# A nanobody against a carboxypeptidase regulatory-like domain

How does a binder cover exposed aliphatic side chains when charged residues and polar loop backbone lie right beside them? That is the problem at this site on a carboxypeptidase regulatory-like domain-containing protein from a Gemmatimonadota bacterium. All structures here are modelled, and every verdict on binding is a prediction drawn from them rather than a measurement.

Target sequence, possibly one domain of the protein: MMRRFPLITLLISVGCSSSSSTEPAACTKEYVYGLHAQITDARNDSAIAQGTILTLQEGSYQEVVTESWDGLMMLGAGERPGEYSVTAERLGYDRWTMSGVEILSDGCHVIPVSLRVQMAPAS

Starting nanobody (VHH), 126 residues: DVQLVESGGGLVQAGGSLRVSCAASGRNFIPVLMGWFRQAPGKEREFVAAIFMRSGNTYYADSVKGRFTISRDSAKNTVYLQMNSLKPEDTAVYYCAAYALDYDPDTGTTTLNLYWGQGTQVTVSS

Structure prediction before any mutation:
């Protein structure tokens, strides 16, 4: 279960000031990744994002991700909604693939999707 | 066609050092991740080390950490494995492996493909 945060500081007190004329009403300037992939070894759940290549494909659009965070997370589809095929590849592991990964937008930012990528060691 | 060519294998005494290299060549490709596997007689092939060609980030099997160092020359599409403090159990055929992005001009597509070298023998005598 996620920890509770005092979100009241964001939504109630500053809502009035975010109506300034320098931005379209409603959109922040933060950069949001649509895909949050956790990369683990299917046998022991160890974090193996380091050394993994994550590929997102939608039609002719291809995004190859090689950076990881905390050895566990790989991020993609930055502010780009779409329906993706997602492939994870790592030396010594079977290729992992999932199609039909839909990233939506709320009109300002993509809505993140969490994906658990469990990779099987190659025989 | 991407080809991986290993070199630098040989015979070395226990406690010694050896350096192997692997050069990737071909047309319309970009190597992404290059690394080494090894296979001793009667054993399964095992991962040794890998490096991302652009960032230089490295990964090692536990059995070689602190003794082996992988490095790259991305301008030459080449990786090196410096093997120090060698033990008889490091005796194996060492295979270069690479994930590379291939552009196919006939179809206009780019695919990530896995390539293997032919292997180079490393023998560590006691």
């Amino acid at each position: 279960m996620m920890r509770r945060f005092p979100l009241i500081t964001l939504l109630i007190s500053v809502g009035c000031s975010s109506s300034s004329s320098t931005e379209p009403a409603a959109c922040t300037k933060e950069y949001v990744y649509g895909l949050h992939a956790q990369i683990t070894d299917a046998r022991n759940d160890s974090a193996i994002a380091q050394g993994t290549i994550l590929t997102l494909q939608e039609g002719s659009y291809q995004e190859v991700v090689t950076e990881s965070w905390d050895g566990l997370m790989m991020l993609g589809a930055g502010e780009r909604p779409g329906e993706y095929s997602v492939t994870a590849e790592r030396l010594g592991y079977d290729r992992w693939t999932m199609s039909g990964v839909e990233i939506l937008s709320d009109g300002c930012h993509v809505i993140p999707v969490s994906l658990r990528v469990q990779m099987a060691p190659a025989s | 066609d991407v080809q991986l060519v290993e070199s630098g294998g040989g015979l070395v005494q226990a406690g010694g050092s050896l350096r192997v290299s692997c050069a990737a060549s071909g047309r319309n490709f970009i190597p992404v991740l290059m690394g080494w596997f090894r296979q001793a007689p009667g054993k399964e092939r095992e991962f040794v080390a890998a490096i991302f060609m652009r960032s230089g980030n490295t990964y090692y099997a536990d059995s070689v950490k602190g003794r082996f160092t992988i490095s790259r020359d991305s301008a030459k599409n080449t990786v090196y494995l410096q093997m120090n403090s060698l033990k008889p159990e490091d005796t194996a055929v060492y295979y270069c492996a690479a994930y590379a992005l291939d552009y196919d001009p006939d179809t206009g597509t780019t695919t990530l493909n896995l390539y293997w070298g032919q292997g180079t023998q490393v023998t560590v005598s006691s």

Numbering runs sequentially along each chain, with no antibody scheme applied. The target presents Ile53, Gln62, Val64 and Glu89 on strands, and Gln50, Gly51, Thr66, Arg90, Leu91 and Gly92 on loops. The starting binder meets this surface with all three CDRs and framework residue Phe37. Each trial makes one substitution in the incumbent, the best design so far, and is judged against it.

## CDR2 and the residues around target Ile53

Trial 1. Note on S55L: predicted binding goes down sharply. Binder Ser55, in CDR2, has no consistent contact with the target, yet with leucine there the complex cannot be modelled reliably. No lost contact explains this, though a larger, nonpolar residue may disturb the loop.

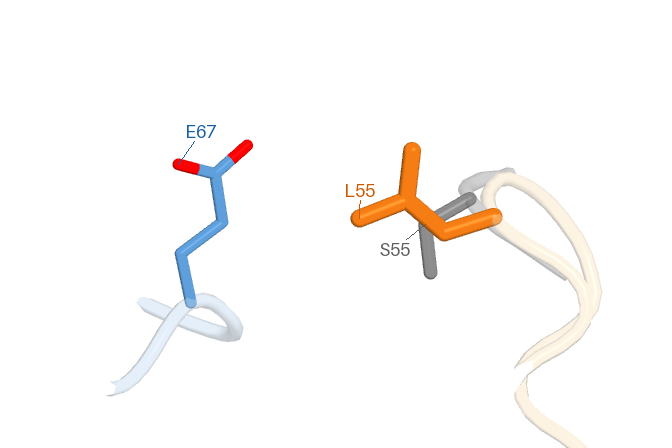
S55L near target Glu67, with the old side chain in gray, the new one in orange and the target in blue. In every panel, a dashed line is a polar contact in that particular model; some don't hold up in repeat predictions, and the text doesn't count them.

Trial 2. Y99R, binder against the target: a large predicted regression from the incumbent. Tyr99 in the binder's CDR3 lies against target Ile53, Glu89, Arg90 and Leu91, while the arginine variant finds no dependable placement. Arginine could in principle pair with the glutamate, but it probably makes a poor replacement for a flat ring between aliphatic side chains.

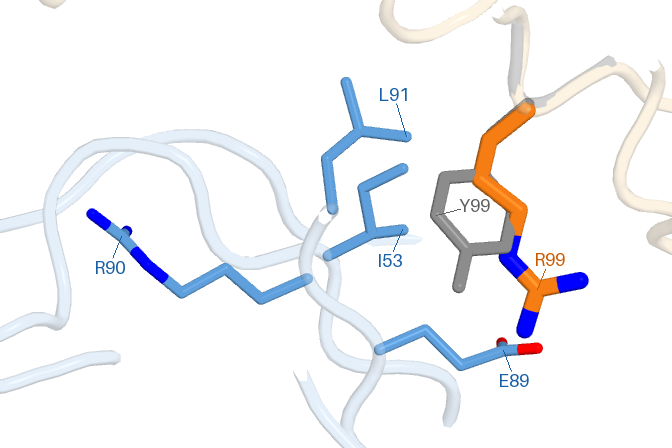
Y99R laid onto the incumbent's pose, with target Ile53, Glu89, Arg90 and Leu91.

Trial 3. For Y59H, the predicted consequence for complex formation is a large loss. Binder Tyr59, in CDR2, rests on target Gly51 and hydrogen-bonds to its backbone; with histidine, the docking becomes uncertain. Glycine leaves backbone exposed for a ring to cover, and the smaller, more polar imidazole may do this less well.

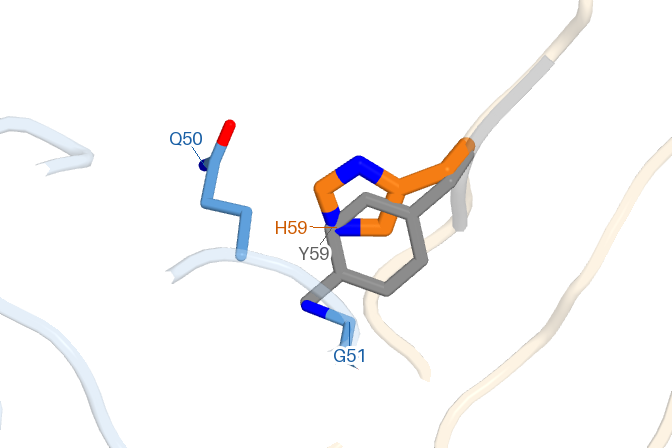
Y59H laid onto the incumbent's pose, with target Gln50 and Gly51.

Trial 4. Note on V32F: computed binding falls steeply. Val32, in the binder's CDR1, sits against target Ile53, and the phenylalanine variant yields no credible complex. A likely reading is that a space suited to valine cannot take a benzyl group. The starting design remains the incumbent.

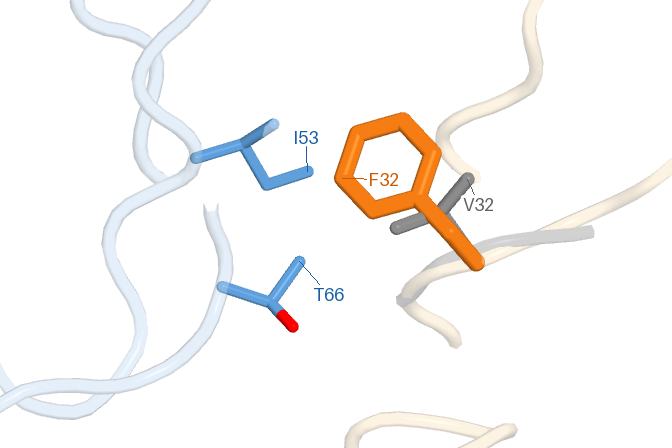
V32F laid onto the incumbent's pose, with target Ile53 and Thr66.

## CDR3 and its neighbours over the target strands

Trial 5. Y99F, set against the target, is a predicted improvement on the incumbent and is carried forward. Binder Phe99 keeps the same target partners as tyrosine: Ile53, Glu89, Arg90 and Leu91. Only the hydroxyl is gone. The unchanged contacts do not explain the gain, but tyrosine shows no hydrogen bond to the target here, so its removal may spare the cost of burying an unpaired polar group.

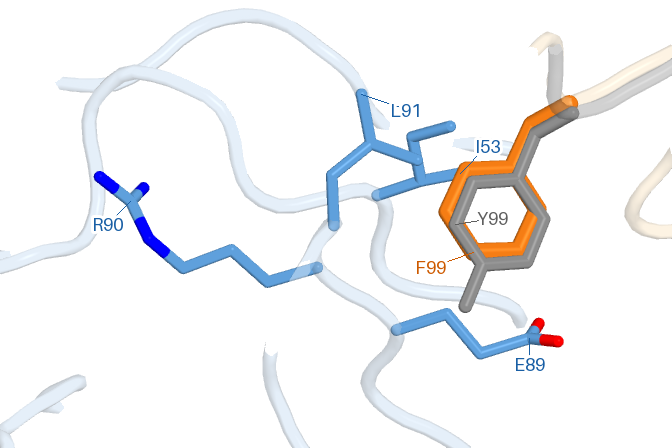
Y99F with target Ile53, Glu89, Arg90 and Leu91.

Trial 6. F99N brings a large loss in modelled complex formation. The binder's ring spans target Ile53 and the stretch from Glu89 to Leu91, whereas the asparagine variant has no well-defined position on the target. A short polar amide presumably offers neither the reach nor the nonpolar surface.

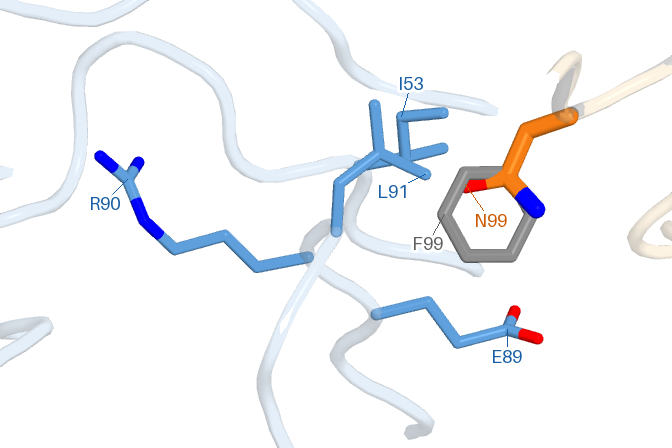
F99N laid onto the incumbent's pose, with target Ile53, Glu89, Arg90 and Leu91.

Trial 7. Note on L101Q: expected binding drops a long way. Leu101, in the binder's CDR3, makes a hydrophobic contact with target Val64. With glutamine, the model of the complex is unreliable. The side chains are similar in size, which points to polarity as the cause, since a valine side chain offers an amide no hydrogen bond.

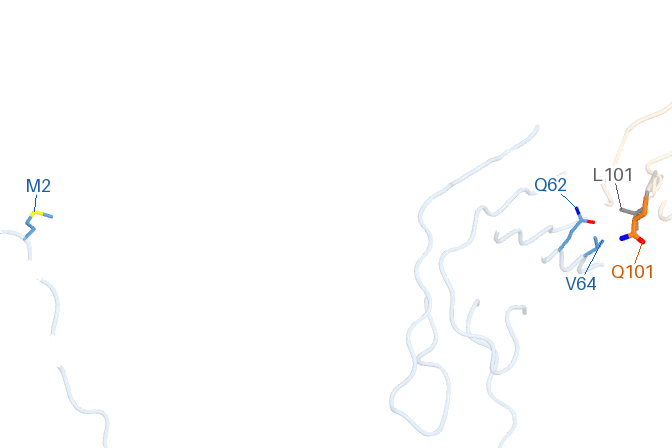
L101Q with target Met2, Gln62 and Val64.

Trial 8. F52W enters as a large predicted regression from the incumbent. Binder Phe52, in CDR2, covers target Gly51, Ile53 and Thr66, and tryptophan leaves the docking unresolved. Aromatic character alone appears insufficient, perhaps because the fused rings are too wide for this space.

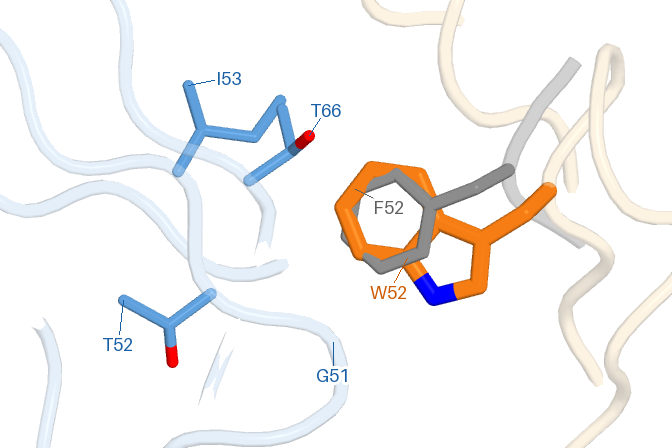
F52W with target Gly51, Thr52, Ile53 and Thr66.

Trial 9. For F99H, the computed effect on complex formation is a large loss. Phenylalanine's contacts with target Ile53, Glu89, Arg90 and Leu91 give way to an uncertain arrangement. Histidine retains a ring, but a smaller and more polar one. Taken with arginine, asparagine and tyrosine, it suggests that binder position 99 prefers a six-membered aromatic ring with minimal polarity.

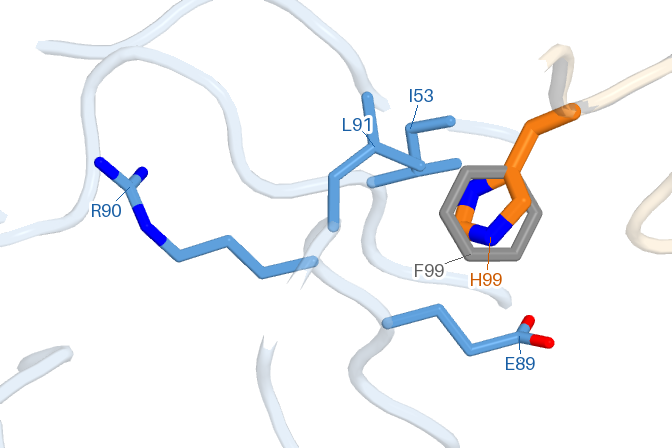
F99H laid onto the incumbent's pose, with target Ile53, Glu89, Arg90 and Leu91.

Trial 10. Note on V32T: predicted binding goes far down. Threonine nearly matches the shape of binder Val32 but swaps a methyl for a hydroxyl beside target Ile53, and no trustworthy complex emerges. Since phenylalanine also fares badly, this position seems to need a side chain that is both small and nonpolar.

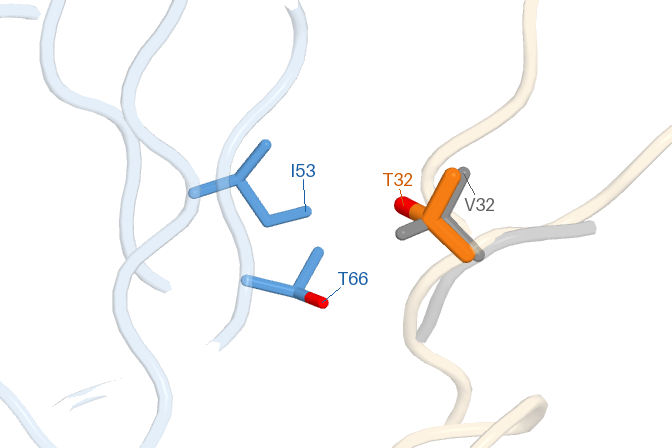
V32T laid onto the incumbent's pose, with target Ile53 and Thr66.

## The target loop at Gln50 and Gly51

Trial 11. T58N, binder against the target: a predicted improvement, and it joins Y99F in the incumbent. Binder Thr58, in CDR2, only grazes target Gln50, whereas Asn58 forms a hydrogen bond with it that involves backbone. Meanwhile, binder Tyr59 loses its hydrogen bond to the backbone of target Gly51. Removing threonine's beta branch may let this segment settle differently, with the exchange favorable overall.

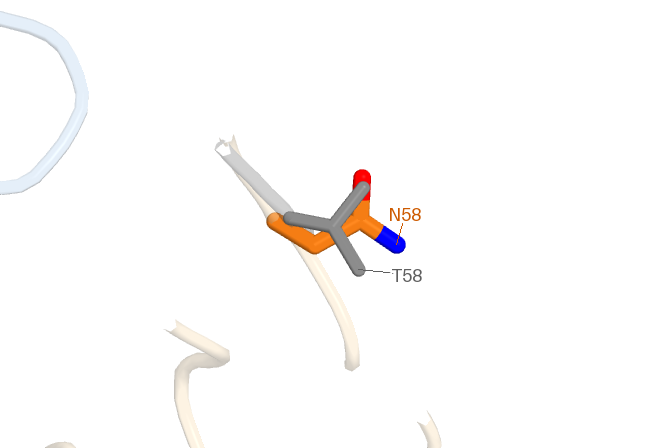
T58N, with no target residue close enough to be drawn.

Trial 12. L33M means a large loss for predicted complex formation. Leu33, in the binder's CDR1, touches target Ile53 and Leu91. Methionine keeps Leu91 but meets Gly51 instead of Ile53, and binder Leu112 also loses its contact with target Glu89. The longer, more flexible chain may fit less snugly and unsettle neighbouring packing.

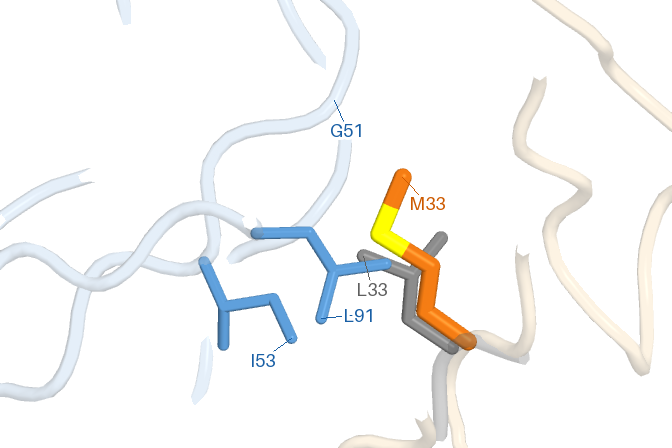
L33M with target Gly51, Ile53 and Leu91.

Trial 13. Note on Y59Q: modelled binding goes down. In the incumbent, binder Tyr59 lies against target Gly51 and Arg90, while glutamine only brushes those residues and Gln50. The tyrosine's hydrogen bond to the target is already absent, so the decline suggests that the broad ring matters in itself. That reading also fits the earlier histidine result.

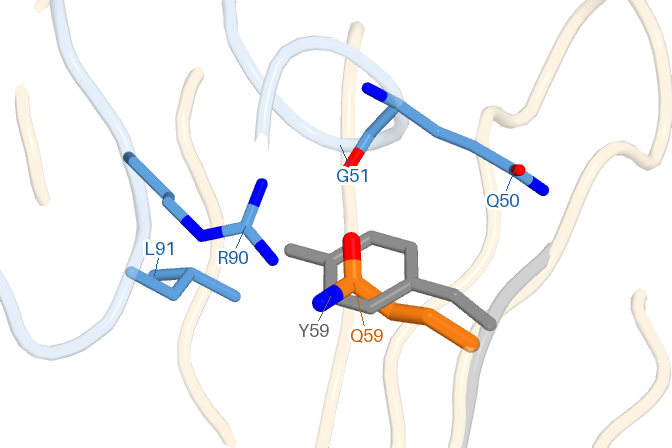
Y59Q with target Gln50, Gly51, Arg90 and Leu91.

## Around target Glu89 and Leu91, and the edge of CDR2

Trial 14. L112T registers as a large computed regression from the incumbent. Leu112, in the binder's CDR3, reaches target Ile53 and Glu89, and the threonine variant cannot be placed with any certainty. Threonine is probably too short or too polar to maintain that packing; this trial cannot separate the two.

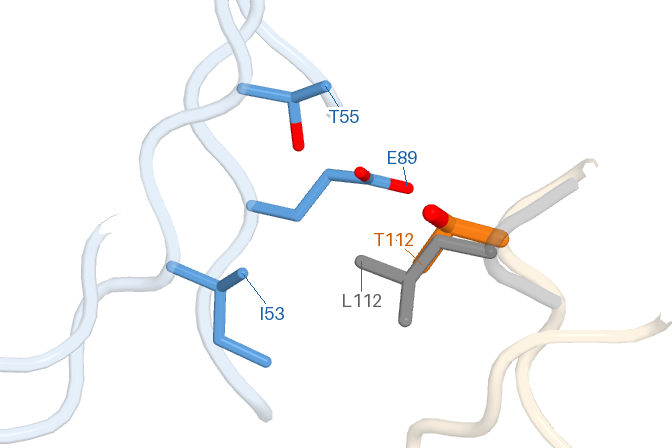
L112T laid onto the incumbent's pose, with target Ile53, Thr55 and Glu89.

Trial 15. For L33I, the predicted consequence for complex formation is a gain, and the substitution is kept. Binder residue 33 moves from target Ile53 and Leu91 to Gly51 and Leu91. Methionine makes the same switch with the opposite outcome, so the new partners alone cannot be the reason. Isoleucine does not cost binder Leu112 its contact with target Glu89, and its compact, beta-branched shape may suit the surrounding packing better.

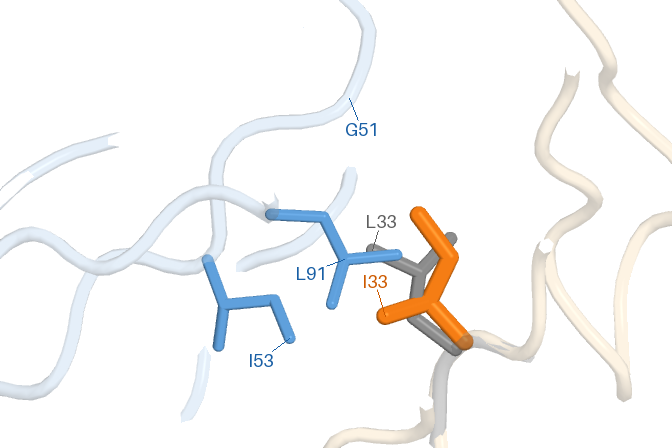
L33I with target Gly51, Ile53 and Leu91.

Trial 16. Note on R54G: expected binding falls heavily. Neither arginine nor glycine at this binder CDR2 position makes a lasting contact with the target, so the contacts offer no explanation. Glycine might loosen the loop that carries binder Phe52, or the lost charge might matter at a distance.

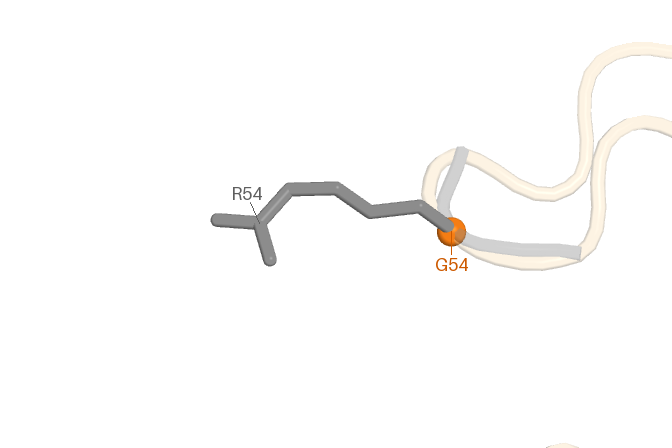
R54G, with no target residue near enough to be shown.

Trial 17. G35V, judged against the incumbent, is a large predicted regression. Binder Gly35, at the end of CDR1, is only just in contact with target Leu91, and with valine no convincing complex forms in the model. The absence of a side chain may leave room for that leucine or for the binder's own packing.

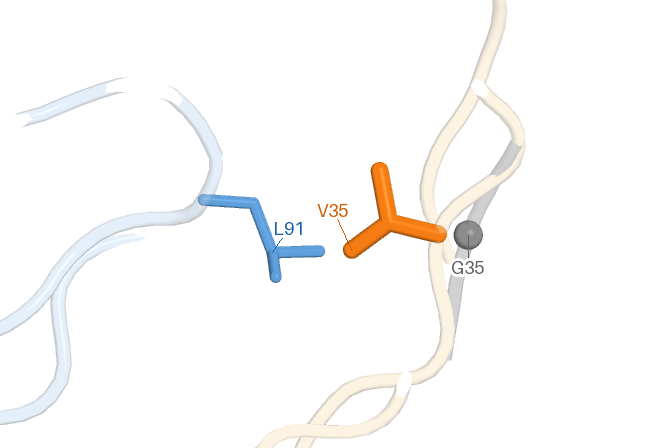
G35V laid onto the incumbent's pose, with target Leu91.

## The whole interface

The best design overall carries T58N, L33I and Y99F. It is predicted to bind far better than the starting nanobody, and its interface is modelled with confidence.

Final sequence: DVQLVESGGGLVQAGGSLRVSCAASGRNFIPVIMGWFRQAPGKEREFVAAIFMRSGNNYYADSVKGRFTISRDSAKNTVYLQMNSLKPEDTAVYYCAAFALDYDPDTGTTTLNLYWGQGTQVTVSS

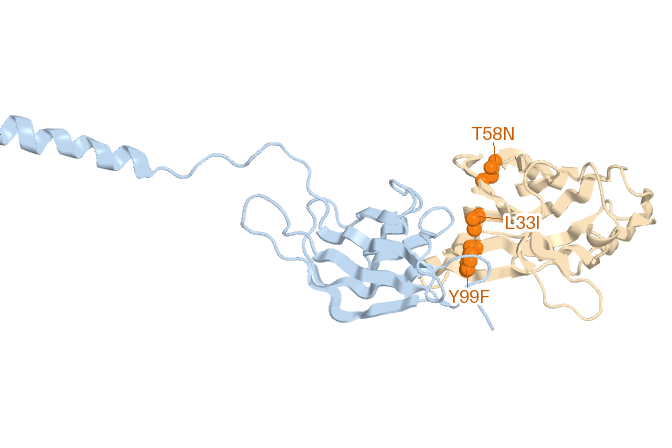
The final complex, with the target in pale blue, the binder in pale orange and the side chains from L33I, T58N and Y99F as orange spheres.

The predictions favor a closely fitted nonpolar cover over target Ile53 and Leu91. On the binder, that means phenylalanine at 99, a small aliphatic residue at 32, isoleucine at 33 and leucine at 112. Binder Phe37 adds contact with target Leu91 and Gly92, though no trial tests it. Leucine is preferred to glutamine at binder position 101, even though its contact with target Val64 is not among the final design's main ones.

Around target Gly51, the models favor the rings of binder Phe52 and Tyr59. The hydrogen bonds involve backbone and link binder Asn58 to target Gln50, and the untested binder Thr110 to target Gln62.

The predictions argue against polar or charged replacements in the binder's hydrophobic patch, extra bulk at 32, 35 or 52, and methionine at 33. They also favor keeping binder Arg54 and Ser55, despite their lack of regular target contact. The predicted gains against this target come from small adjustments of polarity and branching that keep each side chain close to its original size.